The target is cold shock protein CspA from Alphaproteobacteria.

Target sequence: MATGTVKWFNRAKGYGFIEPEDGSKDAFVHISAVQNAGMETLDEGQKIQYDLVEGANGKSSAENIVDQGSGGDAPVAAPTEAPADDAGDGDDAVDAEEE

Starting antibody Fv, numbered sequentially along each chain: VH: QVQLQQSDAELVKPGASVKISCKASGYTFTSDFIHWAKQKPEQGLEWIGYIDPYNDNTKYNEKFKGKATLTADKSSSTAYMQLNSLTSEDSAVYFCKRGASIHWGQGTTLTVSS VL: DIQMTQSPASLSVSVGETVTITCRASENINDELAWYQQKQGKSPQLLVYAAYMLADGVPSRFSGSGSGTQYSLKINSLQSEDFGSYYCQHYKDDTYTFGGGTRLEIK

In silico complex, binder last:
């Protein structure tokens, strides 16, 4: 099992990334793995334990997630992913849905 | 297991409104967004919008603002899409979809005919 | 808005062949792209998300690739159950746009 910190997770996209504690490349995580662990989402900075599992196409993702609990911040007013904010109708030069 | 069951096909007159339902089962309804899409024959898929059943937040494709209204009823685990001021351009199959998952409703065919 | 241009619009191919379908976005979508398969008379089914991640249960003969503005879906060793329509969709900036679709016909 590996340990890492949630870099970001977005419920509207249905995935996110974990920064591994060992400094290896970010680990992909799908919302189904989060739900299988009994959670609805992951929060930025949350510490988790996981297995890195190779899928059918040779790409790996985090599975068997266990929340480490005590390493996480107090619930960041849970920016559930999709802030309902992209109402701008002009050029949306904002990169991303990092919020 | 997970299922999105949509309401039956509708045949309606121009100018009317229709409300299509999408009843979710097999998961916690408020845990994922419900998206809606339109598919006309010989044309591809168009995204209409989504609703987050947890807090009723919605987002619409600009093309469908004023045409579609998305709602959710937590007590019945059902999402709804109302389409107003129907014209023949609204004749299509409409799908609901659970967030980023693989689960789609079976589709609801709407025919607007004078 | 970010536009998606999908090509080709249709293909006729034989079982066992390799097929590539392409989507081009009008600006960088940072791998925020999905591929769907839709068989005649059915709802669409997710094949690929995040440009290259296979959805659960999708055979390994499907693969997604690309980056930036150009993405592809590849089907190796086409099977008879693979015919139908294929759509890309970007989901960048909390907006969701499908490509125009590709009809894949056997023979």
């Amino acid at each position: 099992m590996a340990t890492g910190t949630v870099k970001w997770f977005n419920r509207a996209k249905g995935y996110g990334f974990i920064e591994p504690e060992d400094g290896s490349k970010d680990a992909f995580v799908h919302i189904s793995a989060v739900q299988n662990a009994g959670m609805e989402t992951l929060d930025e900075g949350q510490k988790i334990q996981y297995d890195l599992v190779e899928g059918a196409n040779g790409k790996s993702s985090a599975e068997n997630i266990v929340d480490q609990g005590s390493g996480g911040d107090a619930p960041v007013a849970a920016p559930t992913e999709a802030p309902a904010d992209d109402a701008g109708d002009g050029d949306d030069a904002v990169d991303a849905e990092e919020e | 297991q997970v299922q999105l069951q949509q309401s039956d096909a509708e045949l309606v007159k121009p100018g009317a409104s229709v409300k299509i339902s999408c009843k979710a089962s097999g998961y916690t309804f408020t845990s994922d967004f419900i998206h809606w899409a339109k598919q006309k024959p010989e044309q591809g898929l168009e995204w209409i919008g989504y609703i987050d059943p947890y807090n009723d937040n919605t987002k619409y494709n600009e093309k469908f603002k004023g045409k579609a209204t998305l709602t959710a009823d937590k007590s019945s685990s059902t999402a709804y899409m109302q389409l107003n001021s129907l014209t023949s351009e609204d004749s299509a199959v409409y799908f609901c979809k659970r967030g980023a998952s693989i689960h789609w409703g079976q589709g609801t065919t709407l025919t607007v005919s004078s | 808005d970010i536009q998606m241009t999908q090509s080709p619009a249709s293909l006729s191919v034989s079982v066992g062949e390799t097929v590539t379908i392409t989507c081009r976005a009008s600006e960088n979508i940072n791998d925020e792209l999905a591929w769907y398969q839709q068989k005649q008379g059915k709802s669409p089914q997710l094949l690929v998300y995040a440009a290259y991640m296979l959805a659960d249960g999708v055979p390994s003969r499907f693969s997604g690739s690309g980056s930036g503005t150009q993405y592809s879906l590849k089907i190796n060793s086409l099977q008879s159950e693979d015919f139908g329509s294929y759509y890309c969709q970007h989901y960048k900036d909390d907006t969701y746009t499908f490509g125009g679709g590709t009809r894949l016909e056997i023979k």

All structures and changes in binding described here come from computation, not measurement.

## Variant 1

The starting design, our first template, has no reliable placement on the target. What happens with heavy-chain N to E at position 57 (CDR-H2) and A to F at position 100 (CDR-H3)?

Prediction: Computed binding goes down. The placement remains uncertain, so no contacts explain why.

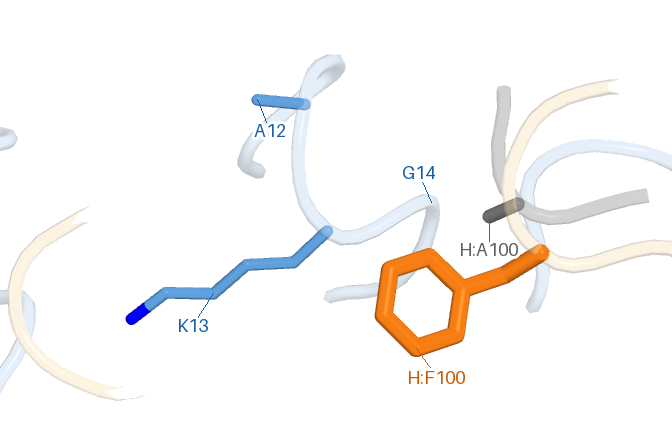
Heavy-chain A to F at position 100 near target A12, K13 and G14, with the old side chain gray, the new one orange and target residues blue. These views use one predicted model apiece and draw its polar contacts as dashes; the text goes by what most predictions agree on, which may be fewer bonds.

## Variant 2

Still without dependable contacts, what do light-chain A to L at position 55 (CDR-L2) and Y to R at position 96 (CDR-L3) do?

Prediction: Predicted binding is far stronger, and this becomes the template. Light-chain L55 rests against target H30, and light-chain R96 hydrogen-bonds to the backbone of target A12. Added nonpolar contact and removal of a bulky ring may both help, but their effects are not separated.

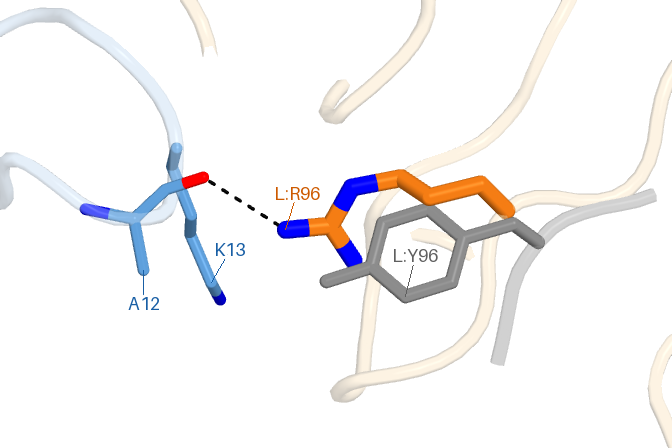
Light-chain Y to R at position 96 near target A12 and K13, with the old binder overlaid on the new pose.

## Variant 3

Heavy-chain Y54 (CDR-H2) has no lasting contact, while R98 (CDR-H3) lies against target Q35. How do Y to F at position 54 and R to Y at position 98 fare?

Prediction: The calculation disfavors the pair. The binder shifts, and neither new ring holds a contact, so losing the touch on Q35 may be the cost.

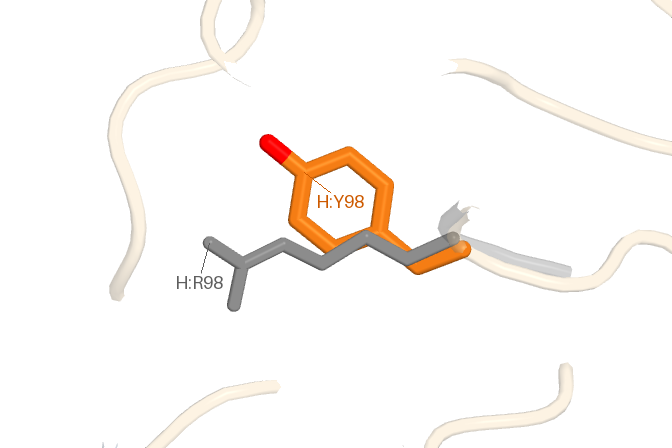
Heavy-chain R to Y at position 98, with the old binder overlaid on the new pose and no target residue near enough to draw.

## Variant 4

Light-chain framework Y49 touches target Y15, F28 and H30. Light-chain Y52 (CDR-L2) touches target F28 and K59 and makes a backbone hydrogen bond to target N57. What follows from Y to N at position 49 and Y to Q at position 52?

Prediction: The variant comes out behind. In a shifted pose, N49 keeps only H30, while Q52 keeps N57 and K59 but loses F28. Small amides probably cover this aromatic surface less well than rings.

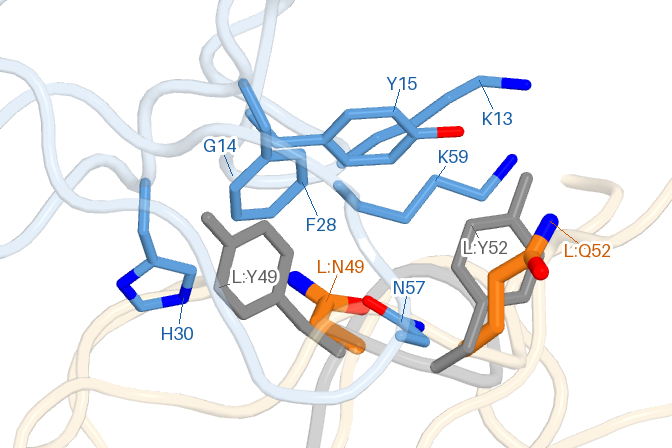
Light-chain Y to N at position 49 and Y to Q at position 52, with target Y15, F28, H30, N57 and K59.

## Variant 5

Heavy-chain S101 (CDR-H3) grazes target I31 and Q35, and light-chain R96 bonds to the backbone of target A12. What about S to P at position 101 with R to Y at position 96?

Prediction: Computed binding drops sharply, and no clear pose remains. Proline may distort the loop, or the restored tyrosine may fit poorly.

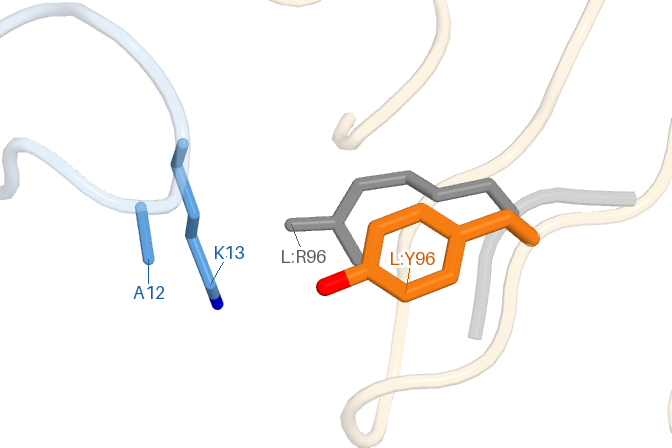
Light-chain R to Y at position 96, overlaid on the template's pose near target A12 and K13.

## Variant 6

Heavy-chain T28 (CDR-H1) hydrogen-bonds to target E40, and light-chain Y49 covers target Y15, F28 and H30. Where do T to F at position 28 and Y to R at position 49 lead?

Prediction: Predicted binding is much weaker, with no trustworthy placement. Phenylalanine lacks threonine's hydroxyl, and arginine may match the aromatic patch poorly. Either could be responsible.

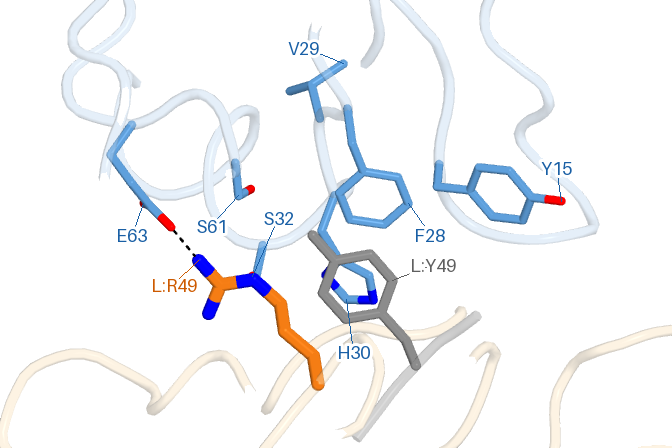
Light-chain Y to R at position 49, with target residues including Y15, F28 and H30.

## Variant 7

Light-chain E32 (CDR-L1) lies against target K13 and forms a salt bridge with it. What does E to R at position 32 do alone?

Prediction: It is computed to be highly unfavorable, and the pose becomes uncertain. Reversing the charge likely turns attraction to the lysine into repulsion.

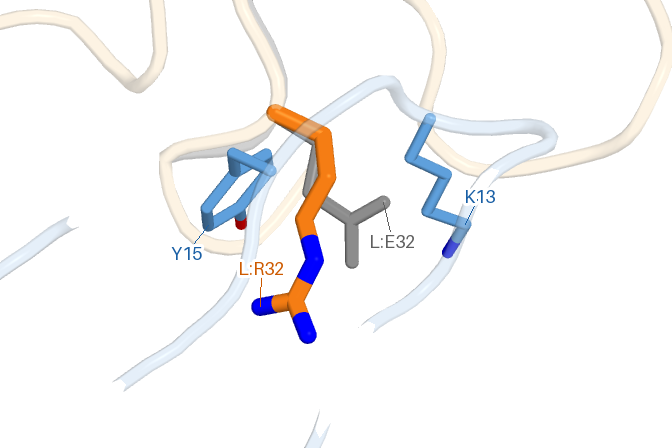
Light-chain E to R at position 32, overlaid on the template's pose near target K13 and Y15.

## Variant 8

Light-chain R96 hydrogen-bonds to the backbone of target A12. What is the effect of R to S at position 96?

Prediction: Computed binding is about the same, and the template keeps R96. The binder shifts and serine finds no consistent partner, so the hydrogen bond seems dispensable. Variant 2 may therefore owe more to gaining light-chain L55 or losing Y96 than to arginine itself.

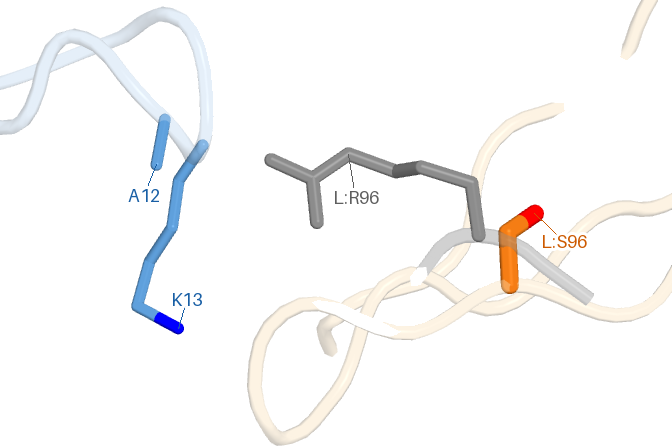
Light-chain R to S at position 96, with target A12 and K13.

## Variant 9

Return to light-chain E32 and its salt bridge with target K13. How does E to Q at position 32, similar in shape but neutral, compare?

Prediction: It falls far behind the template in the calculation and has no settled pose. Avoiding repulsion is apparently not enough: the negative charge itself seems to matter.

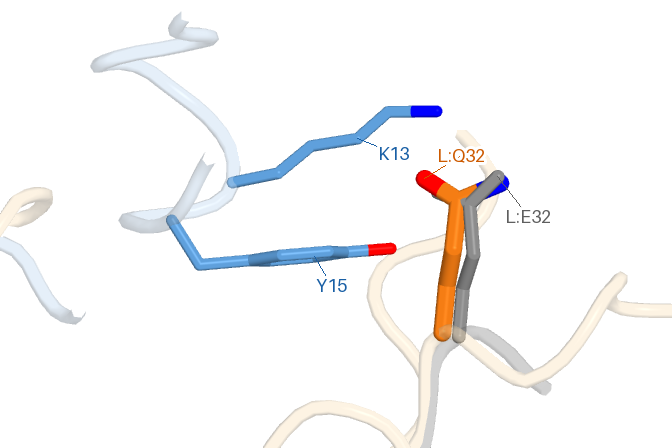
Light-chain E to Q at position 32, overlaid on the template's pose near target K13 and Y15.

## Variant 10

Heavy-chain Y54 has no regular partner, while A100 sits against target K13. What comes of Y to R at position 54 and A to S at position 100?

Prediction: The calculation strongly disfavors them and cannot place the binder reliably. Serine may suit lysine's hydrocarbon stem less well than alanine, though the added arginine could also be at fault.

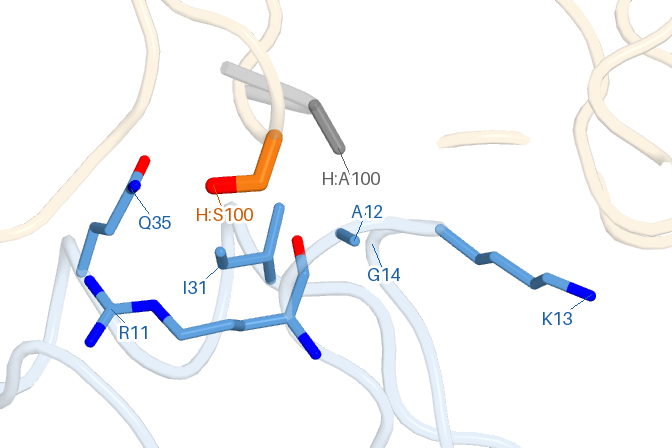
Heavy-chain A to S at position 100, overlaid on the template's pose near target residues including K13, I31 and Q35.

## Variant 11

Heavy-chain A100 meets target K13, and S101 brushes target I31 and Q35. What if both grow, through A to I at position 100 and S to H at position 101?

Prediction: Predicted binding is far weaker, and no definite pose emerges. This part of CDR-H3 may lack room for one or both larger side chains.

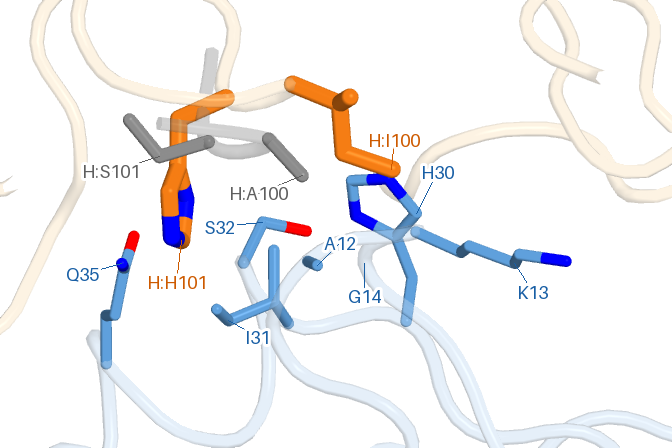
Heavy-chain A to I at position 100 and S to H at position 101, overlaid on the template's pose near target K13, H30, I31 and Q35.

## Variant 12

Light-chain Y49, against target Y15, F28 and H30, has so far changed only alongside other residues. What does Y to Q at position 49 do by itself?

Prediction: Computed binding goes down steeply, leaving the placement unresolved. This isolates the tyrosine's importance, probably as a broad, flat partner for the target's rings.

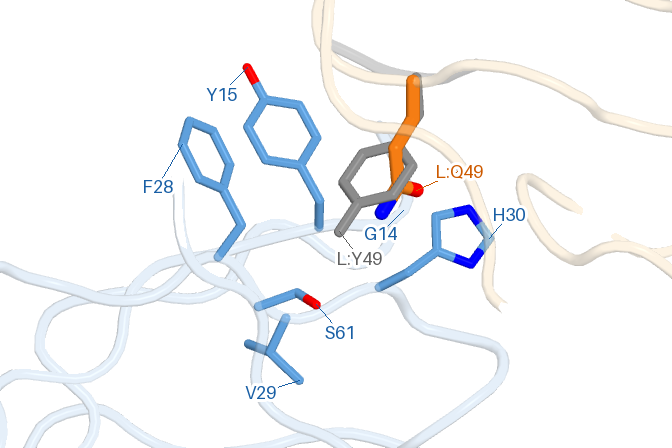
Light-chain Y to Q at position 49, overlaid on the template's pose near target Y15, F28 and H30.

## Variant 13

Heavy-chain S101 skims target I31 and Q35, and light-chain E32 pairs with target K13. How do S to H at position 101 and E to L at position 32 fare?

Prediction: The pair is computed to be very unfavorable, with no dependable pose. Leucine cannot form the salt bridge, which fits the other results at position 32, although histidine may contribute.

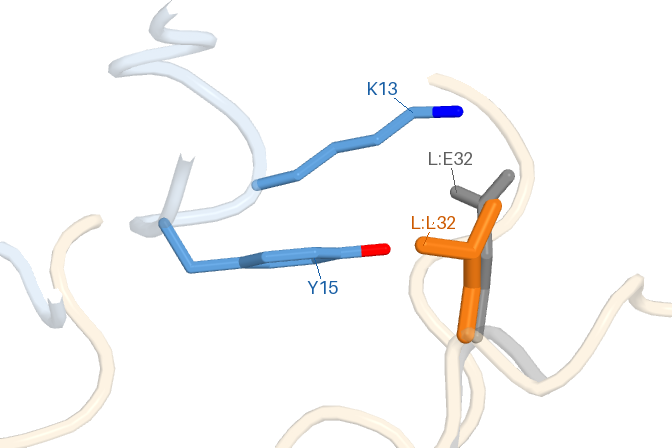
Light-chain E to L at position 32, overlaid on the template's pose near target K13 and Y15.

## Variant 14

Light-chain D31 (CDR-L1) has no persistent contact, and Y91 (CDR-L3) leans on target K13 and Y15. What happens with D to N at position 31 and Y to F at position 91?

Prediction: The variant comes out ahead and becomes the template. N31 still has no stable partner, and F91 keeps the same ones. As the pose shifts, heavy-chain A100 gains a backbone hydrogen bond to target H30, light-chain E32 meets target Y15, and light-chain Y49 hydrogen-bonds to the backbone of target K13, while light-chain L46 leaves H30. The gain may come from this reseating, and neither substitution can be credited alone.

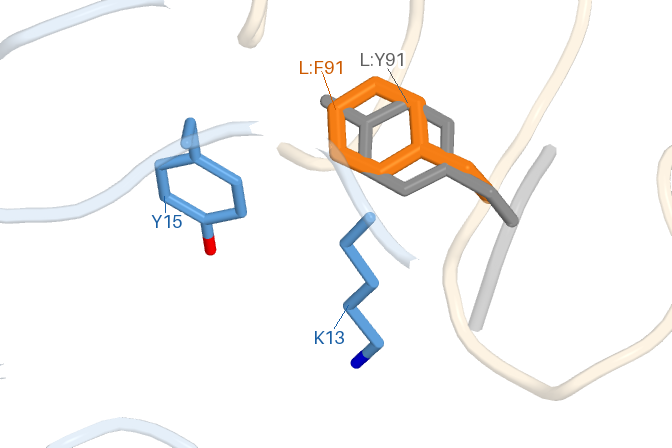
Light-chain Y to F at position 91, with target K13 and Y15.

## Variant 15

Light-chain M53 (CDR-L2) touches target F28, K59 and S61. What does M to Y at position 53 bring?

Prediction: Computed binding goes up, and the substitution joins the template. Y53 keeps F28 and K59 and trades S61 for target F17, plausibly extending the ring-against-ring packing. The pose moves, bringing heavy-chain A100 against target K13, heavy-chain I102 against target S32, and light-chain L46 back to target H30. Heavy-chain T28 and S31 lose their hydrogen bonds to target E40.

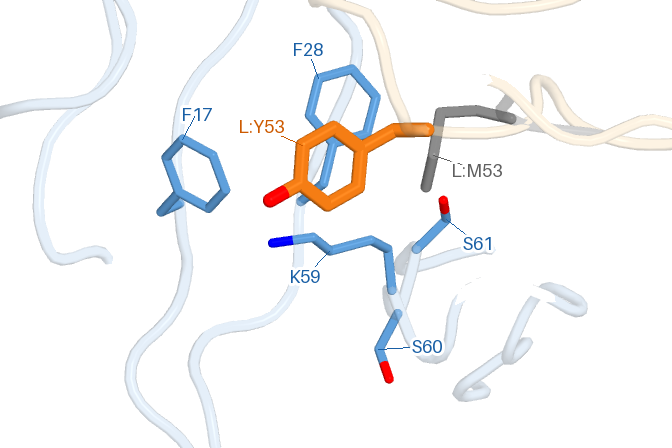
Light-chain M to Y at position 53, with target F17, F28, K59, S60 and S61.

## Variant 16

Light-chain K92 (CDR-L3) hydrogen-bonds through its backbone to target K13. What follows from K to Y at position 92?

Prediction: Predicted binding is essentially unchanged, so K92 stays. The pose shifts and light-chain E32 settles against target Y15. The backbone bond persists, which may explain why this side-chain swap matters little.

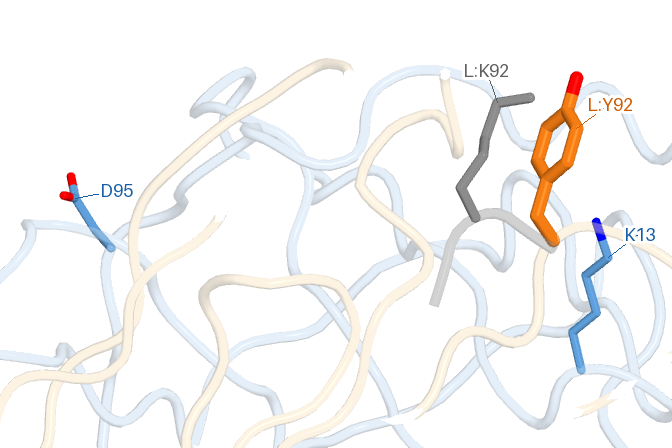
Light-chain K to Y at position 92, with target K13 and D95.

## What the predictions favor

The best design is variant 15, with far stronger predicted binding than the start. It carries light-chain N31, Y53, L55, F91 and R96, and an unchanged heavy chain.

Final sequence: VH: QVQLQQSDAELVKPGASVKISCKASGYTFTSDFIHWAKQKPEQGLEWIGYIDPYNDNTKYNEKFKGKATLTADKSSSTAYMQLNSLTSEDSAVYFCKRGASIHWGQGTTLTVSS VL: DIQMTQSPASLSVSVGETVTITCRASENINNELAWYQQKQGKSPQLLVYAAYYLLDGVPSRFSGSGSGTQYSLKINSLQSEDFGSYYCQHFKDDTRTFGGGTRLEIK

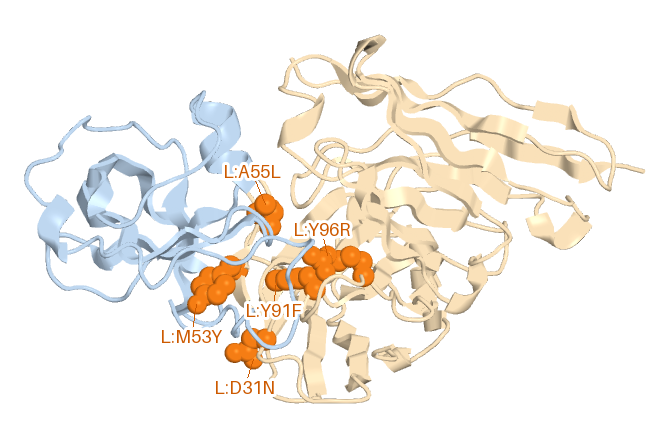
The whole final complex, with the target pale blue, the binder pale orange and the side chains that differ from the start as orange spheres.

The predictions favor aromatic and nonpolar cover for target Y15, F17, F28 and H30. Tyrosines at light-chain positions 49 and 53 have the most direct support. Light-chain L55 and F91 also touch this patch, though each arrives with another substitution. For target K13, the predictions favor a negative charge at light-chain position 32.

In the final model, heavy-chain A100 touches target K13 and bonds through its backbone to target H30, while heavy-chain S31 and D32 offer target R11 hydrogen bonds and a salt bridge. Paired substitutions suggest, less firmly, keeping heavy-chain R98 and the small A100 and S101.

Light-chain position 92 tolerates tyrosine and position 96 tolerates serine, although tyrosine at 96 is suspect. Above all, the predictions advise against removing or reversing the charge of light-chain E32, or replacing the ring of light-chain Y49 with a flexible polar side chain.